# Side-chain swaps in a minibinder against a Spizellomyces phosphodiesterase

The target was 2',3'-cyclic-nucleotide 3'-phosphodiesterase from Spizellomyces.

Target sequence: MVDVVYSLWLCPSEPTVQSYLKKVIDTFSDRLDTPKWNPHITLLGGINTSKEDVIALTRKVADAGANFNVTLSDIATKDLYYQCVMAVPHPSDPLIELNTTARKVFEKEDQPLFWPHLSLIYGDLDKELKREIAEEVKKEFNVVGQIVDVKSIQIWSTTGSPEKWEFIAETPLK

Starting binder sequence: SRVERLRDNAYEMLDEYFEYNSRYASSNEEEYDRIEEMIENADEEELKEALWQFDQGALPILR

Predicted starting complex, target first:
């Protein structure tokens, strides 16, 4: 049996915002020859249940939450492949509370502290290049100030490299 | 090299995971050692998968 890992994603519900952030991701992916993915904030990852269970448990999480939005307020960089250049949302009680609920429902309360982010670039990049790209995003792209309206939790299979990631289901918030 | 930078990243994420989850770290010394050995022996694609699982707040499952 293949070990499948699921992730719960919060994605822009407005198509214009989703398409724009996807375009930003794709622009840098094409420039850097790196993988592509859909714009998201990971609510909870590393879920090793059955497909049936992740769907049922996600419904419990969604039933405890409601629609909300977050504002992408800054661009951060780190020296990690999957945390390379990221848009960082302004702190938001509904986002933190939804993560707390998800950790409880999935019995993952021992995971490290939740640090929400929307990755723009994956990769192993030189520190100076990352600084230059982060400044370019702030000045030349409409990312800082962008509002991400969240109306659902998406379930993705995130096993393996990004090109293998698959959408599983979408569960509306209330 | 890229592979060695990825391996260094994975070691960093492992240490951060166990530092921030002190209860888990104190009760799972064998798990730390197993994952450390896995990281030592991983190829580039396995390292990317481990880093993804760490990014998702989980300990890697690679076999």

All structures and binding outcomes here were computational predictions, not measurements.

Variant 1. Trp52Ile, in the binder's third helix, was computed to be favorable relative to the starting design. The tryptophan had rested against the target's Tyr82, Thr158 and Trp165 and hydrogen-bonded to Thr158. Isoleucine gave up Thr158, kept the two aromatic neighbors and reached the target's Tyr122 and Pro162. Among these rings, nonpolar fit may have mattered more than hydrogen bonding. Binder Arg2 also gained a salt bridge to target Asp124. This variant became the template, the design on which further swaps were made.

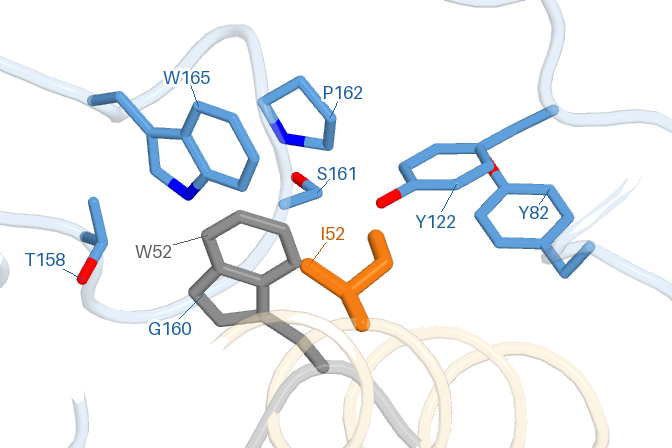
Trp52Ile near target Tyr82, Tyr122, Thr158, Pro162 and Trp165, with the old side chain gray, the new one orange and target residues blue. Throughout, dashed lines are the polar contacts of just the one model drawn; the text follows the consensus of the predictions, so the two can differ.

Variant 2. Asn9Val and Tyr17Arg, both in the first helix, were predicted to destabilize the complex severely. Asn9 had lain against target Leu80 and Tyr17 against target Pro112, but the variant could not be placed reliably on the target. Valine is a poor helix former, and arginine is a charged, flexible substitute for a ring resting on proline. Either could have been responsible, and neither was kept.

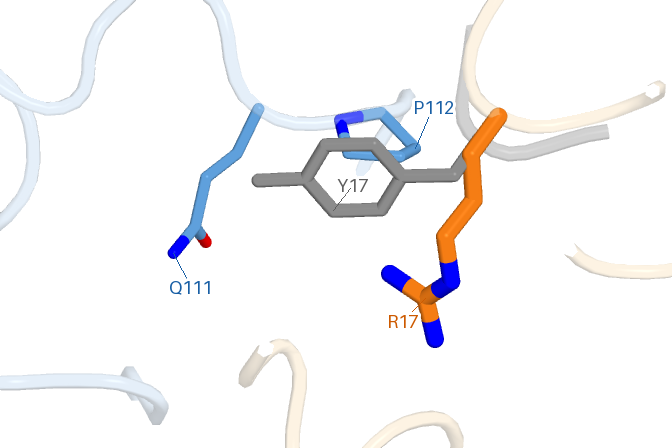
Tyr17Arg beside target Gln111 and Pro112, with the variant laid onto the template's pose.

Variant 3. Ile52Phe left the modelled interaction essentially unchanged. Phenylalanine held on to the target's Tyr82 and Trp165, trading Tyr122 and Pro162 for Thr158. Elsewhere, binder Asp55 gained contact with target Tyr82 but lost a hydrogen bond to target Tyr122. The exchanges apparently balanced, suggesting that the site accepted either hydrophobic shape. The template retained Ile52.

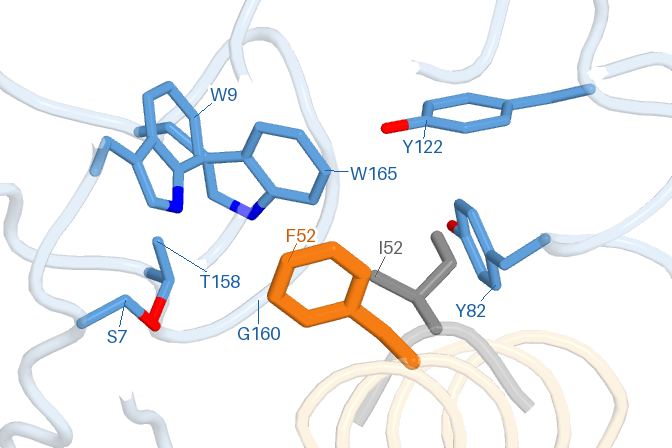
Ile52Phe among target Tyr82, Tyr122, Thr158 and Trp165.

Variant 4. With Asn9Asp and Ile52Phe together, the modelled interaction got stronger. Like the asparagine before it, Asp9 touched target Leu80, but it also met target Tyr81 and hydrogen-bonded to the backbone of Tyr81 and Tyr82. A carboxylate is well suited to accepting bonds from a loop's backbone NH groups. Phe52 kept the isoleucine's partners and added target Pro35. Since Ile52Phe alone had been neutral, the gain probably came from Asp9, by itself or in concert with the ring. Both swaps entered the template.

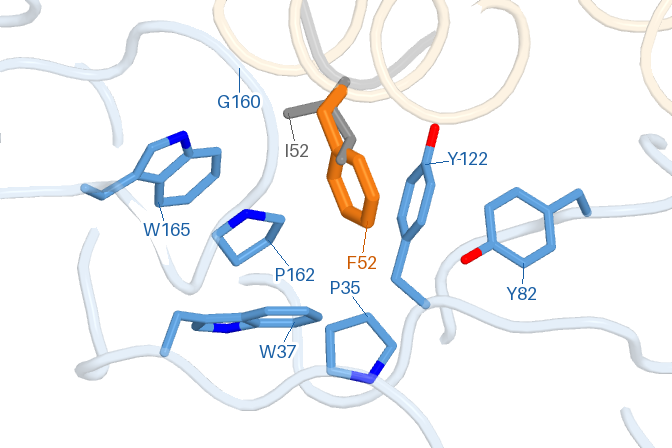
Ile52Phe with target Pro35, Tyr82, Tyr122, Pro162 and Trp165.

Variant 5. The combination of Met13Lys, Phe52Tyr and Ala58Pro was computed to be highly unfavorable. In the template, Met13 lay against target Leu80, Phe52 sat in the aromatic site, and Ala58, in the loop after the third helix, grazed target Gly46. No dependable binding geometry emerged for the variant. A charge beside leucine, a hydroxyl among nonpolar rings and a proline restricting the loop were all plausible liabilities that could not be separated. The template stayed as it was.

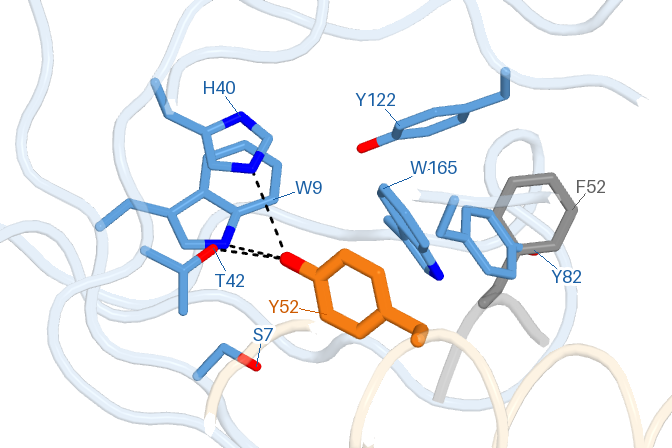
Phe52Tyr near target His40, Thr42, Tyr82, Tyr122 and Trp165.

Variant 6. Tyr17Glu and Gly57Ala made the modelled interaction weaker. Glutamate still reached target Pro112, though it offered no flat ring to cover it. Ala57, in the loop after the third helix, brushed the target's Gly45 and Gln111 much as glycine had. The losses appeared in neighboring binder residues: Tyr20 left target Pro112, and Gln56 lost its hydrogen bond to target Ser7 and its contact with target Thr158. Either swap might have disturbed their seating, and both were dropped.

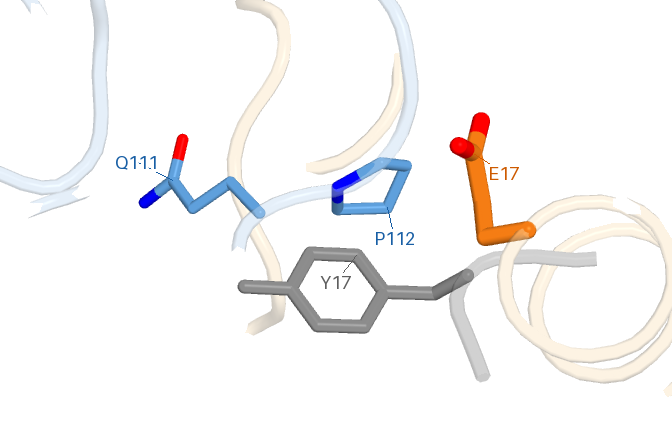
Tyr17Glu next to target Gln111 and Pro112.

Variant 7. Phe52His on its own was predicted to destabilize the complex greatly. Phenylalanine had been surrounded by the target's Pro35, Tyr82, Tyr122, Pro162 and Trp165, whereas the histidine variant had no trustworthy placement. Histidine is aromatic too, but it is smaller and more polar, with ring nitrogens that need partners when buried. Since isoleucine had served here, hydrophobic character seemed more important than aromaticity. Phe52 remained.

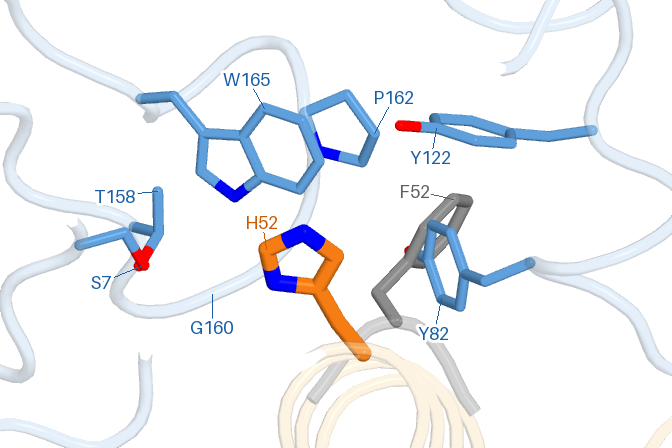
Phe52His among target Tyr82, Tyr122, Thr158, Pro162 and Trp165.

Variant 8. When Tyr24His was paired with Asp55Gln, the modelled interaction became far weaker. Tyr24, in the loop after the first helix, had leaned on target Asp110. Asp55, in the third helix, had hydrogen-bonded to target His117 and touched target Tyr122. The variant's position on the target was too uncertain for new contacts to be read. Glutamine is longer than aspartate and uncharged, so it may have suited the histidine poorly, although the swap at 24 could also have contributed. Neither was carried forward.

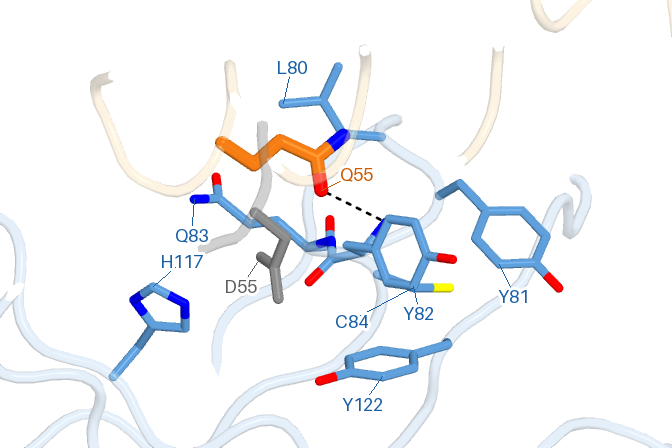
Asp55Gln near target Tyr82, Gln83, His117 and Tyr122.

Variant 9. Lys48Met and Ile61Asn were predicted to stabilize the complex. Lys48, in the third helix, had touched target Tyr82, while methionine lay against both Tyr81 and Tyr82, a natural setting for a flexible, uncharged chain. Near the binder's C-terminus, Ile61 had contacted target Val5, but asparagine found no lasting partner. The whole binder also shifted: its Gln53 took up target Val5, its Phe52 gained target Thr158 and left Pro35, and its Asp9 lost the bond to the target's Tyr81 backbone. With so much rearranged, the credit belonged to the pair, and both joined the template.

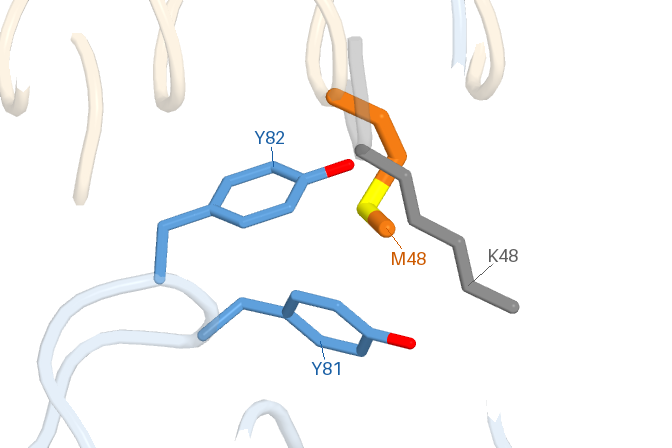
Lys48Met beside target Tyr81 and Tyr82.

Variant 10. The single swap Asp55Gly was computed to be strongly unfavorable. In the shifted template, Asp55 nestled against the target's Tyr82 and Gln83 and hydrogen-bonded to Gln83 and His117. Without it, no convincing complex was modelled. Glycine removed the side chain that made those bonds and may also have loosened the helix. Taken with variant 8, this suggested that the short carboxylate was an anchor, and the template kept it.

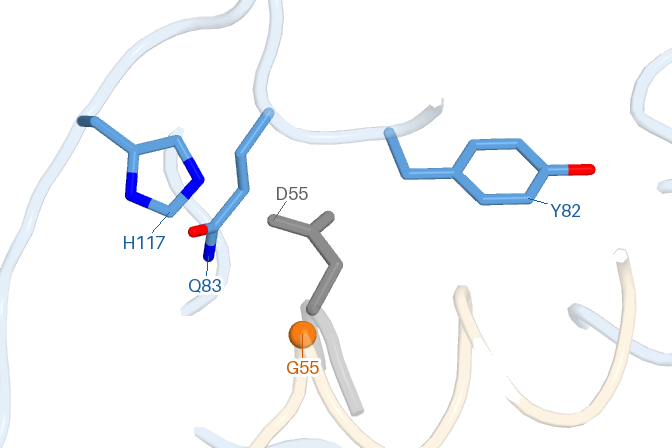
Asp55Gly with target Tyr82, Gln83 and His117.

Variant 11. Leu51Ile and Phe52Ile, adjacent in the third helix, weakened the modelled interaction sharply. Ile51 pressed against target Tyr82, which leucine had only skimmed. Ile52 kept target Trp165 but exchanged Tyr82 and Thr158 for Tyr122 and Pro162. Other binder contacts went too: Met48 with target Tyr81, Gln53 with target Val5 and Asp55 with target Tyr82. A new salt bridge from binder Arg2 to target Asp124 evidently did not compensate. Isoleucine had worked at 52 earlier, so the cause may have been Ile51, the shifted pose, or consecutive beta-branched residues in a helix. Both swaps were discarded.

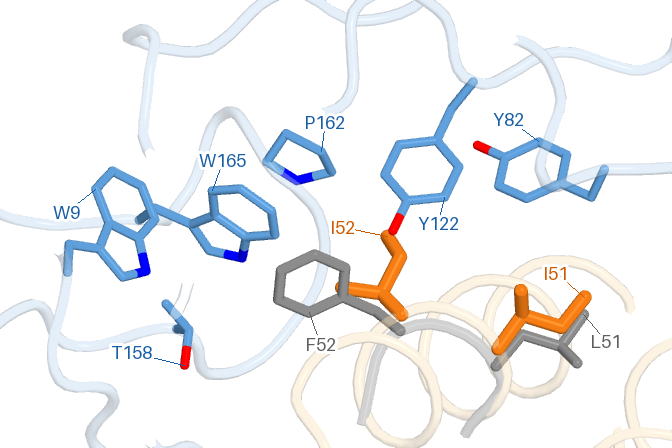
Phe52Ile and Leu51Ile near target Tyr82, Tyr122, Thr158, Pro162 and Trp165.

Variant 12. A large predicted destabilization followed Met48Phe and Ala58His. Met48 had spanned the target's Tyr81 and Tyr82, and Ala58 had lightly touched its Gly45, Gly46 and Gln111. The variant did not settle into a credible binding position. Each swap put a rigid ring in place of a slimmer side chain, so crowding at either site was possible. The template was unchanged.

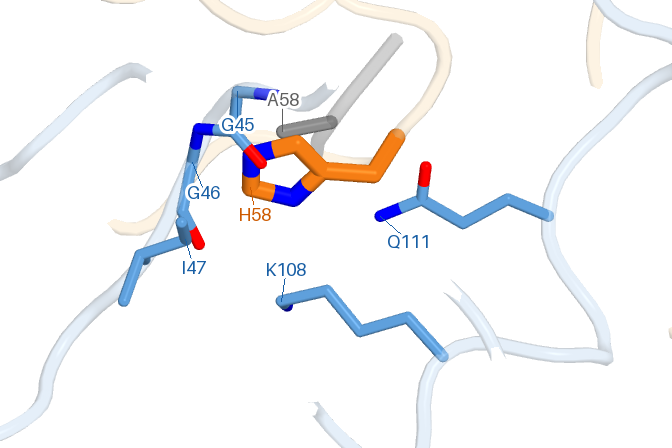
Ala58His near target Gly45, Gly46 and Gln111.

Variant 13. Together, Tyr17Met, Asn21Gly and Ala58Gly were computed to be unfavorable. Methionine preserved the contact with target Pro112, and Gly58 stayed at the fringe of the same target residues as alanine. Gly21, just past the first helix, lost the asparagine's faint contact with target Asp110. Binder Tyr24 and Leu51 actually gained contacts, so the contacts did not readily explain the result. Added loop flexibility or loss of the tyrosine ring may have been the cost. None of the swaps was retained.

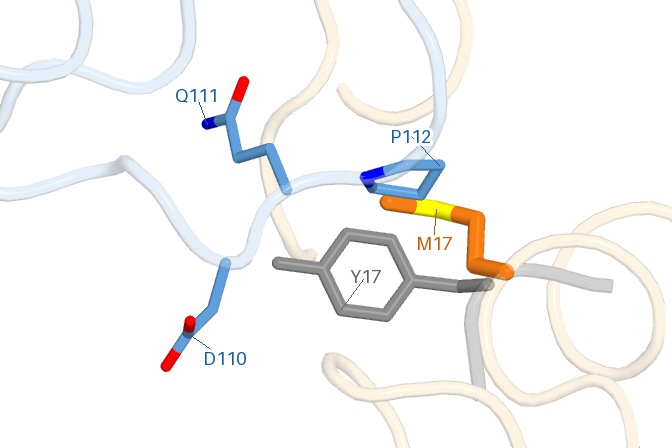
Tyr17Met beside target Asp110, Gln111 and Pro112.

Variant 14. Met13Gln, in the first helix, made the modelled interaction stronger. Glutamine lay against target Leu80 as methionine had, and the only other change was that binder Tyr24 lost touch with target Asp110. The contacts therefore gave no clear reason for the gain. Possibly the site was partly exposed, letting glutamine's methylenes cover the leucine while its amide faced water. Gln13 passed into the template.

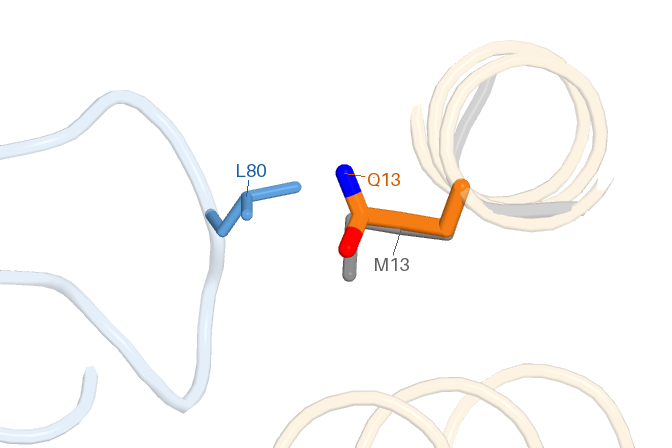
Met13Gln against target Leu80.

Variant 15. Tyr20Gln, Asn21Ser and Asn28Asp were jointly predicted to stabilize the complex. Tyr20, at the end of the first helix, had covered the target's Gln111, Pro112 and Leu113, whereas glutamine touched only Pro112. Ser21 maintained the hydrogen bond that Asn21 made in this template to the backbone of target Asp110. Position 28, in the second helix, had no persistent target contact before or after. The contacts did not account for the improvement, but they suggested that this edge of the interface did not need a large ring at 20. All three swaps were kept.

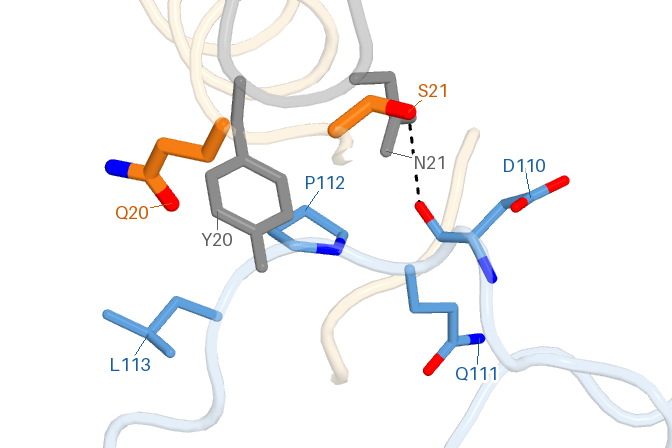
Tyr20Gln and Asn21Ser alongside target Asp110, Gln111, Pro112 and Leu113.

Variant 16. With Gly57Ser alone, the modelled interaction got much weaker. Glycine had made only glancing contact with the target's Gln111 and Pro112, yet the serine variant could not be positioned with any certainty. Glycine can adopt backbone angles that other residues resist, so its role may have been to let the chain turn out of the third helix, or simply to leave room. Either idea also fitted variant 6, which carried alanine here. The template kept Gly57.

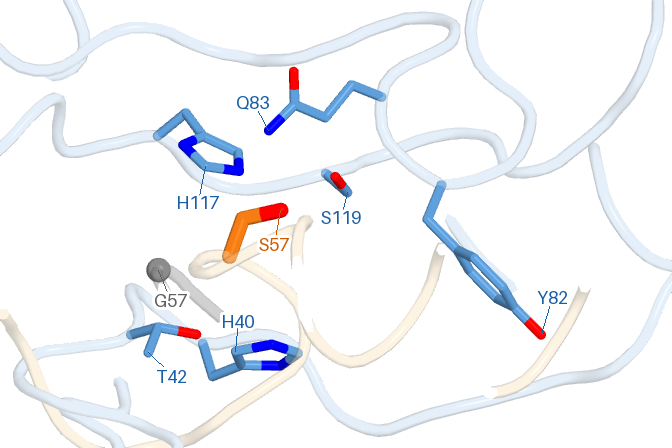
Gly57Ser with target His40, Thr42, Tyr82, Gln83, His117 and Ser119, the variant laid onto the template's pose.

Variant 15 was the best design overall, with a confidently modelled interface and a far stronger predicted interaction than the starting design. It carried Asn9Asp, Met13Gln, Tyr20Gln, Asn21Ser, Asn28Asp, Lys48Met, Trp52Phe and Ile61Asn.

Final binder sequence: SRVERLRDDAYEQLDEYFEQSSRYASSDEEEYDRIEEMIENADEEELMEALFQFDQGALPNLR

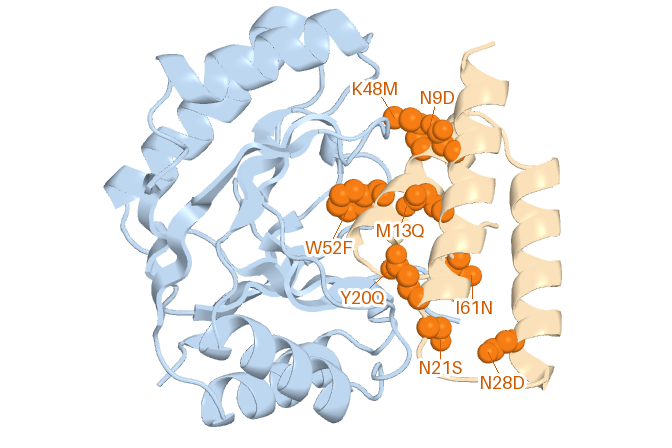
The whole final complex, with the target pale blue, the binder pale orange and the side chains that differ from the start as orange spheres.

For this target, the predictions favored an interface built around the binder's third helix. Position 52 called for a hydrophobic side chain, in the end phenylalanine, against the target's Tyr82, Thr158 and Trp165. Beside it, Asp55 bonded to target Gln83 and His117, and flexible Met48 covered target Tyr81 and Tyr82. Gln56, which was never swapped, hydrogen-bonded to the target's Ser7, Trp9 and Thr42 and, through its backbone, to Gly45.

Along the first helix and the loop after it, the predictions favored the binder's Asp9 and Gln13 at target Leu80, Tyr17 and Gln20 at target Pro112, and a small polar residue at 21 bonding to the target's Asp110 backbone. Salt bridges from binder Arg5 to target Asp124 and from binder Arg63 to target Asp3 completed the edges.

The clearest things to avoid were histidine at binder position 52, removal of the Asp55 side chain and serine in place of Gly57. Replacing Tyr17 or Ala58 was also consistently computed to be unfavorable, though only ever in combination with other swaps, so those cautions were less certain.